User: How does this 64-residue minibinder sit on its target, an integron-associated effector binding protein domain-containing protein from Mycobacteriales?

Target: MDFNVVDRPETLVAGTVLRSPALAVEGPRRAKVEEAWKRNLSRRLPGPPTTAYVDHAPEINSYLTHIVGYRCRSLDDLLPGDVLARVPGGRFARFIASGDNLGDTIVSIWRAVWDAEAAGRFVRSYTGDWEHYPDAHTAEVFVALADEPSDG

Starting design: MSKITLKELLETIDEYVPDEKDRKKYKKIMRDLYKKYGDKLTDGAEGSGNLILLAVIVFYIQNN

Backbone model:
């Protein structure tokens, strides 16, 4: 799967916040993610459905903040009980794919992200990544990039 | 892990979408998508992917 390097402005993402311990375990975390999406269905979102990954810990079993929510134009869009995060503007690797099954498409994109990183095709900054869904069959992922790898 | 079927997605719409007119509209669109793509639409590896699908459909309908 190919990617494009793009410049993006700051993106505001708000919603239900999930704090992952250093080792995220399937089961309990999955139920919380599902509850968060069901909560989004029960209300009118002020912006398009959006997932963000912020506050990465620098360990091999990453601890991060996972936001299941929507893009905001400003704090005025913040719904009661939600938390807002800023994904800093900068350079991103843009992955986009479409398929018959949106869930499988999202998984395939993230596998491609990890494979490209492992192959040294880019260096991630871990300053904030986000994912959104341009239509019912398409997922688009922006992975934040470091500017300079030379001091390695 | 349990799959979420079309029937379960339609039931989720009934349970979580408060407006009756919206429920009918969203269920019709889900059925039409299912006719086009079949079981592949919902038989993915992750149940949360089907809930993301619903959220996307609902948002774009609400803003159409």
């Amino acid at each position: 799967m190919d990617f494009n390097v793009v410049d993006r402005p700051e993106t505001l993402v708000a919603g239900t916040v999930l704090r992952s311990p250093a080792l995220a375990v399937e089961g309990p975390r999955r139920a919380k993610v599902e509850e968060a999406w069901k909560r989004n269905l029960s209300r009118r979102l002020p912006g398009p459905p959006t997932t963000a990954y912020v506050d990465h810990a620098p360990e091999i079993n990453s601890y991060l903040t996972h936001i299941v929510g929507y893009r905001c134009r400003s704090l005025d869009d913040l719904l009661p009980g939600d938390v807002l995060a800023r994904v800093p503007g900068g350079r991103f690797a843009r992955f986009i794919a479409s398929g018959d099954n949106l869930g499988d498409t999202i998984v395939s994109i993230w596998r491609a992200v990890w494979d490209a990183e492992a192959a040294g095709r880019f260096v991630r900054s871990y300053t904030g990544d986000w994912e959104h869904y341009p239509d019912a069959h398409t997922a688009e992922v922006f992975v934040a990039l470091a500017d300079e790898p030379s001091d390695g | 892990m349990s799959k979420i079927t079309l029937k379960e997605l339609l039931e989720t719409i009934d349970e979580y979408v408060p407006d009756e007119k919206d429920r009918k509209k969203y269920k019709k669109i889900m059925r039409d998508l299912y006719k086009k793509y079949g079981d592949k639409l919902t038989d993915g590896a992750e149940g949360s992917g089907n809930l993301i699908l619903l959220a996307v459909i609902v948002f774009y309908i609400q803003n159409n």

Model: All structures and affinity changes here are computed, with nothing measured in a laboratory. The binder's third helix lies across the target's Trp37, Leu41, Pro49 and Tyr133. The preceding binder loop hydrogen-bonds to target Asn101 and Asp104, while binder Asp22 and Glu46 form salt bridges with target Arg44 and Arg30, respectively. Each variant is compared with the template, the best design so far.

User: What does the replacement I52M do?

Model: Predicted affinity is about level, so the template stays. In the third helix, methionine keeps isoleucine's contacts with target Trp37, Ile106 and Tyr133 and also reaches Leu102, without evident benefit.

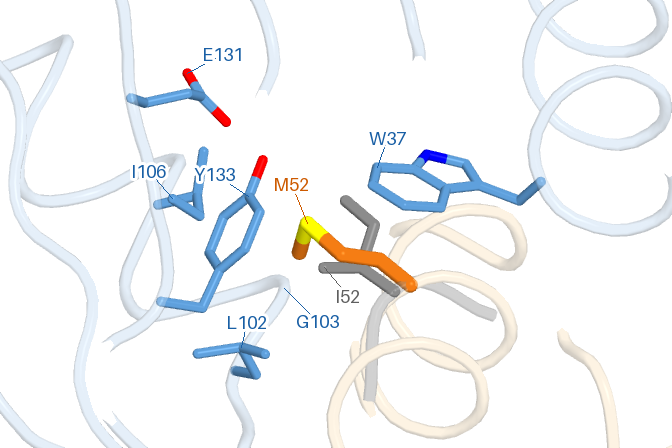
I52M, with the old side chain gray, the new one orange, and target residues including Trp37, Leu102 and Tyr133 blue. In every panel, a dashed line is a polar contact in that particular model; some don't hold up in repeat predictions, and the text doesn't count them.

User: And I52L?

Model: Predicted affinity is lower. The variant cannot be placed reliably, so its contacts are unknown. Since methionine is tolerated, shape may matter here beyond hydrophobicity.

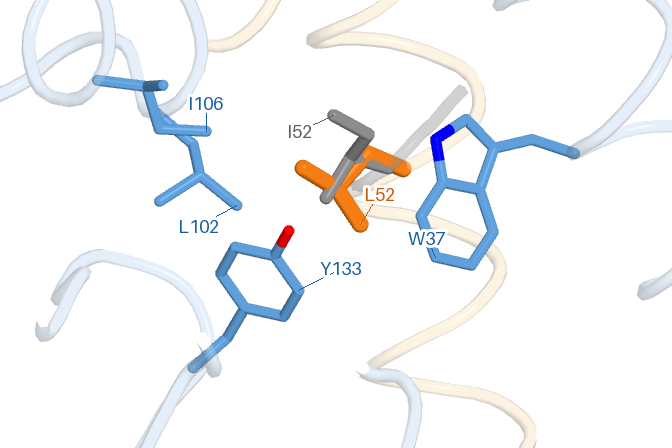
I52L beside target Trp37, Leu102, Ile106 and Tyr133.

User: What about Q62I?

Model: It lowers predicted affinity. Binder Gln62, near the third helix's end, rests against target Arg44. Isoleucine may suit that charged neighbor less, though no dependable pose shows this.

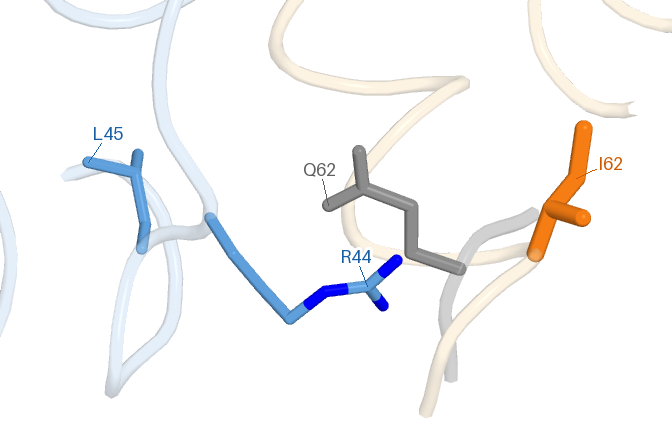
Q62I near target Arg44 and Leu45.

User: How does L51Q fare?

Model: Its predicted affinity is lower. Binder Leu51 nestles against target Glu34, Trp37 and Lys38. The variant's placement is uncertain, but a polar amide probably matches the ring and side-chain carbons there poorly.

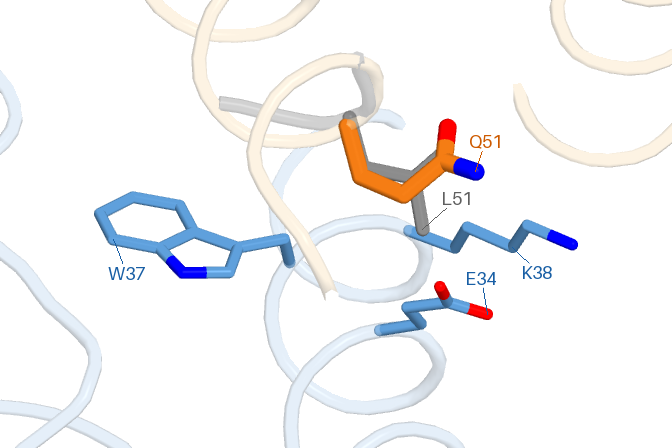
L51Q with target Glu34, Trp37 and Lys38.

User: What happens with D22K?

Model: Affinity is predicted to be lower. Lysine removes the second helix's salt bridge to target Arg44 and could repel it, although the resulting pose is unresolved.

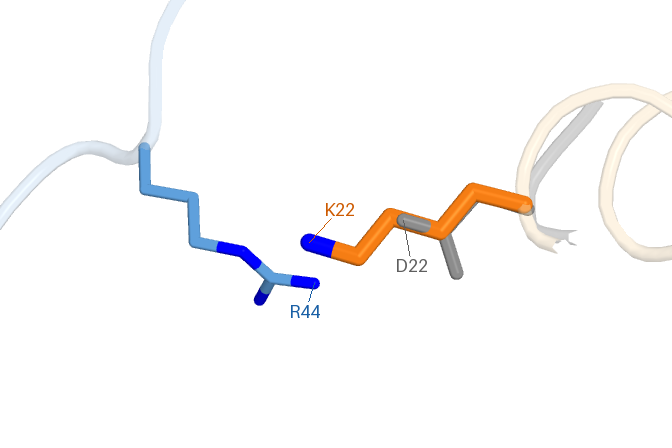
D22K laid onto the earlier design's pose, near target Arg44.

User: And L41S in the binder's loop?

Model: This variant has lower predicted affinity. Binder Leu41 hydrogen-bonds to target Asn101 through its backbone, which serine could also do. With no trustworthy pose, one can only suspect that leucine helps shape the loop.

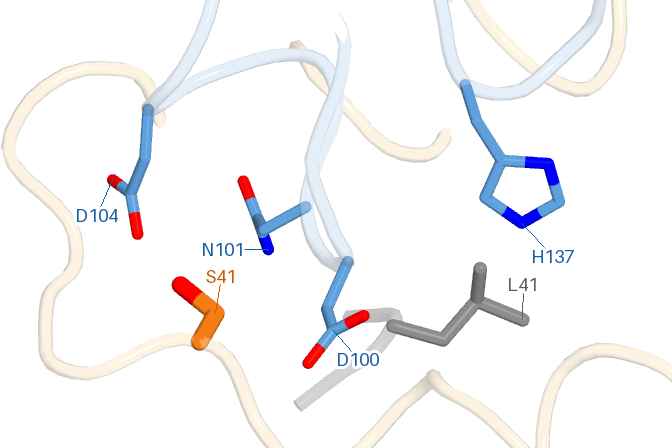
L41S overlaid on the earlier pose, near target Asp100, Asn101 and His137.

User: What does L53F give?

Model: Much higher predicted affinity, making it the template. Leucine meets only target Ala136, whereas phenylalanine also reaches Leu102 and His137, apparently filling spare room beside the third helix. Elsewhere, binder Asn50 gains a hydrogen bond to target Asn101, and binder Val17 and Val56 pick up target Leu41 and Pro49, respectively.

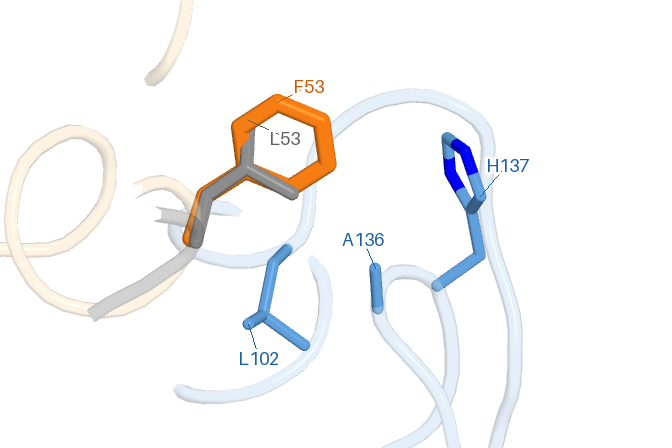
L53F beside target Leu102, Ala136 and His137.

User: How about E46R?

Model: Predicted affinity is far lower. In the template, the binder's loop residue Glu46 only grazes target Arg30 and Val107. Arginine brushes target Asn101 instead, and the hydrogen bonds from binder Tyr16 to target Glu35 and binder Asn50 to target Asn101 disappear. Repulsion from Arg30 may unsettle the fit.

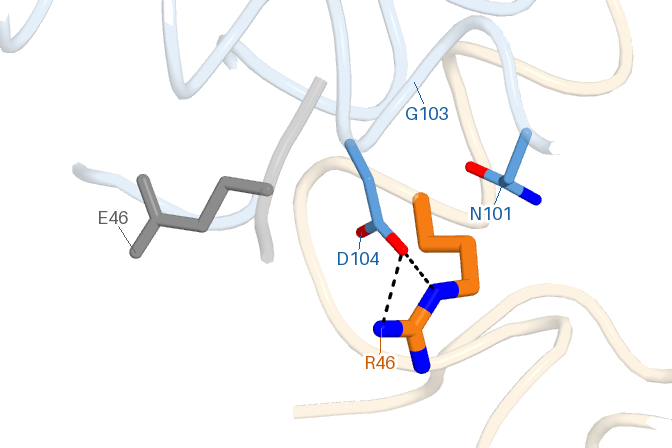
E46R with the old binder laid onto the new pose, near target Asn101, Gly103 and Asp104.

User: What comes of A55I?

Model: Predicted affinity ends up lower. Binder Ala55 sits against target Trp37, and isoleucine adds target Leu41 and Pro49. However, binder Ile52 trades target Ile106 for Leu102, and binder Asn50 loses its hydrogen bond, suggesting that the bulk nudges the helix.

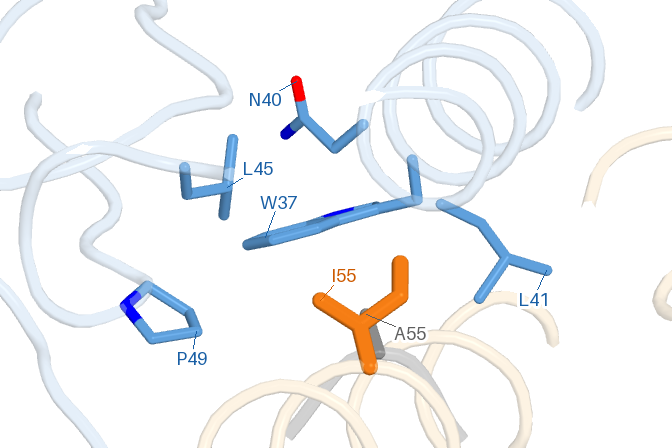
A55I among target Trp37, Leu41 and Pro49.

User: And Y60Q?

Model: Predicted affinity is higher, and this variant, which retains L53F, becomes the template. Tyrosine hydrogen-bonds to the target backbone at Tyr133 and Pro134, while glutamine merely skims Pro134, Asp135 and Ala136, so local contacts don't explain the gain. The binder may settle differently: its Pro18 gains target Ser42 and its Ile52 gains target Leu102, while its Val17 leaves target Leu41.

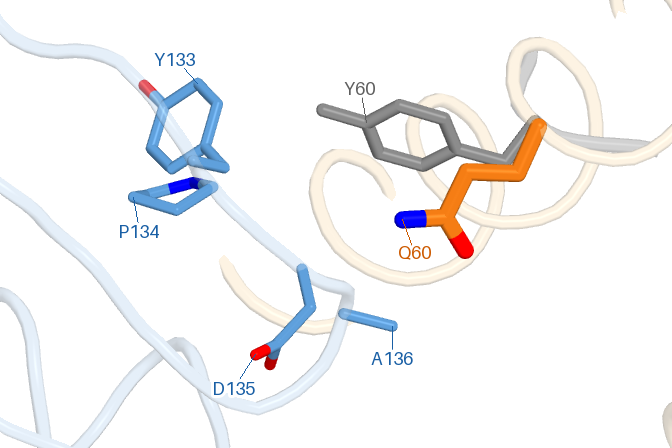
Y60Q alongside target Tyr133, Pro134, Asp135 and Ala136.

User: What is the effect of S48T?

Model: It gives lower predicted affinity. Binder Ser48, early in the third helix, lightly touches target Val33 and Glu34. Threonine also brushes Arg30 and Trp37, so its extra methyl may crowd the site without packing usefully.

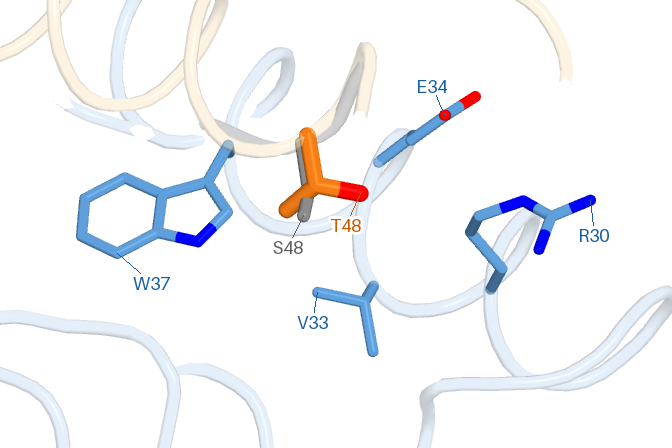
S48T near target Arg30, Val33, Glu34 and Trp37.

User: What about F59E?

Model: Predicted affinity is much lower. Binder Phe59 covers target Leu45, Gly47, Pro48 and Pro49, and glutamate retains only the prolines. Placing a charge on this nonpolar patch is probably costly.

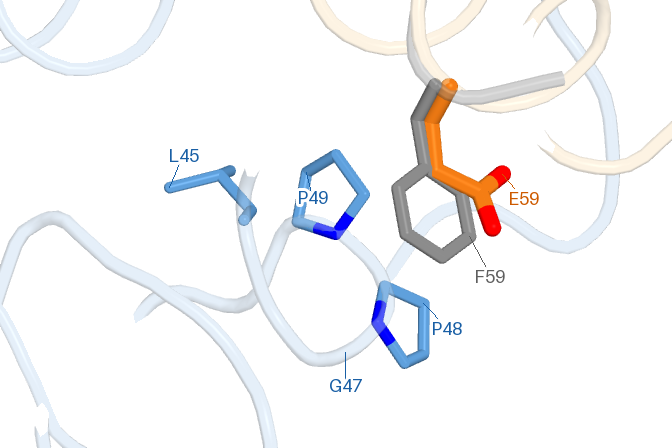
F59E with target Leu45, Gly47, Pro48 and Pro49.

User: And F59W?

Model: Predicted affinity hardly changes, and the template keeps phenylalanine. Tryptophan covers the same target residues, suggesting that an aromatic face serves here and extra size adds little.

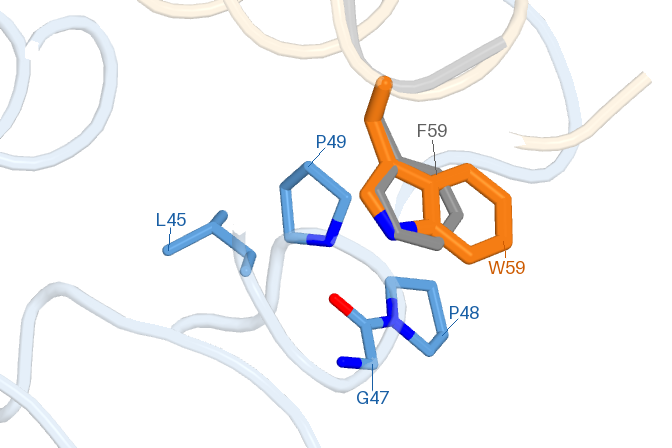
F59W with target Leu45, Gly47, Pro48 and Pro49.

User: How does L51V compare?

Model: It comes out lower in predicted affinity. The template's leucine contacts target Glu34 and Lys38, while valine contacts Trp37 and Lys38. Binder Glu46 and Ser48 gain packing against target Arg30 and Glu34, but valine's shorter reach and weaker helix preference may outweigh that.

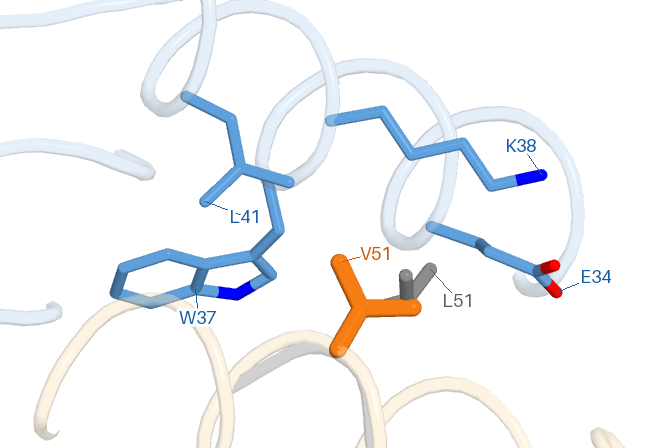
L51V beside target Glu34, Trp37 and Lys38.

User: What does S48I do?

Model: It makes predicted affinity far lower. Isoleucine presses against target Arg30, Val33 and Glu34, where serine makes only faint contact, and binder Asn50 loses its bond to target Asn101. Together with threonine, this suggests a penalty that grows with branched bulk.

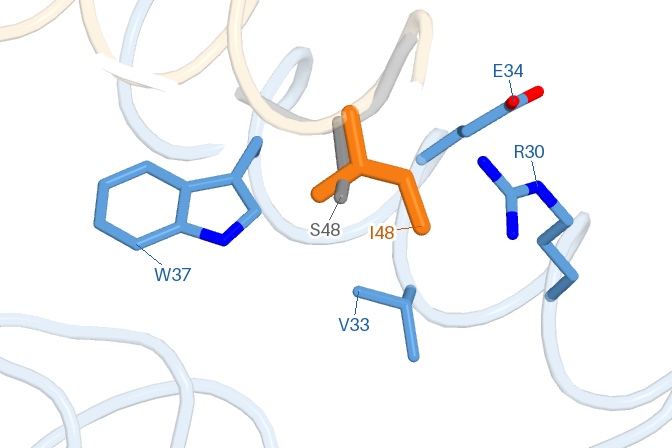
S48I near target Arg30, Val33, Glu34 and Trp37.

User: How about Q62W?

Model: Affinity is predicted to be much lower. Tryptophan keeps target Arg44 and adds Arg43, and binder Leu51 gains target Trp37. Yet binder Thr12 leaves target Lys38, and binder Tyr16 and Leu41 lose their hydrogen bonds to target Glu35 and Asn101. Accommodating the ring seems to strain distant contacts.

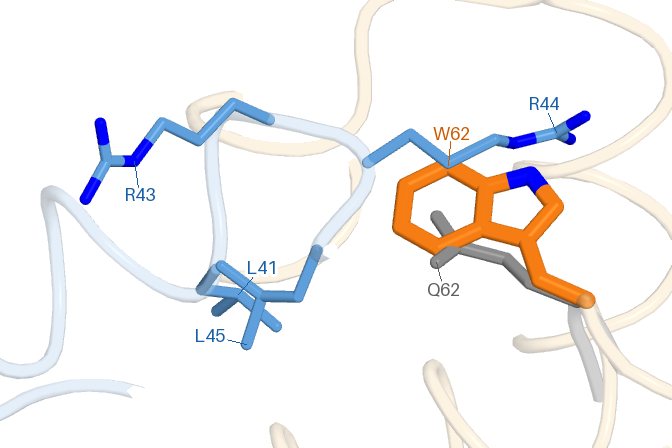
Q62W beside target Leu41, Arg43, Arg44 and Leu45.

User: And Q62D?

Model: Predicted affinity is far lower. Despite its opposite charge, aspartate holds neither target Arg44 nor any other target residue steadily, perhaps because it is too short. The binder shifts, bringing its Tyr16, Val17 and Tyr26 onto target Leu41 while losing hydrogen bonds to target Glu35, Asn101 and Asp104.

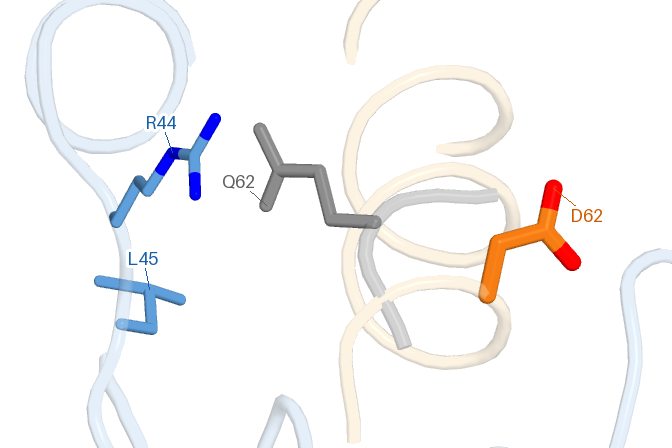
Q62D near target Arg44 and Leu45.

User: What happens with G47S?

Model: The replacement lowers predicted affinity. Binder Gly47, at the third helix's start, scarcely meets target Glu34, whereas serine hydrogen-bonds to it. That leaves the loss unexplained, though the backbone may favor glycine's flexibility.

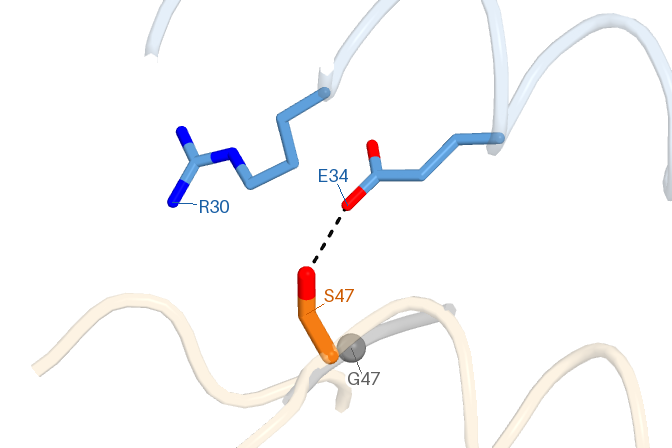
G47S near target Arg30 and Glu34.

User: Which design is best overall?

Model: The one carrying L53F and Y60Q, with a confidently modelled interface and far higher predicted affinity than the start.

Final design: MSKITLKELLETIDEYVPDEKDRKKYKKIMRDLYKKYGDKLTDGAEGSGNLIFLAVIVFQIQNN

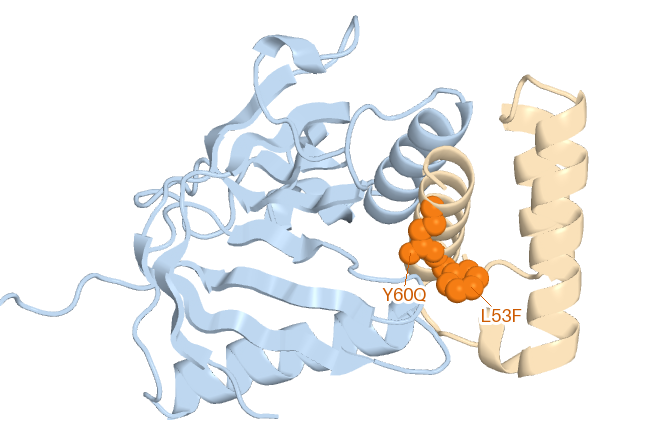
The whole final complex, target pale blue and binder pale orange, with the L53F and Y60Q side chains as orange spheres.

User: What does this target want from a binder?

Model: The predictions favor a helix with a closely fitted nonpolar face. On the binder, that means phenylalanine at 53 for target Leu102, Ala136 and His137, an aromatic ring at 59 for the target's proline patch, leucine at 51, and isoleucine or methionine at 52. Binder Gly47, Ser48 and Ala55 do best left small, and glutamine leads among the residues tried at 60 and 62. Outside that helix, the predictions favor keeping binder Asp22, Leu41 and Glu46, along with the hydrogen bonds to target Glu35, Asn101 and Asp104.

They argue against positive charge near target Arg30 or Arg44, acidic residues at binder positions 59 and 62, and bulk that adds local contact at the expense of hydrogen bonds elsewhere.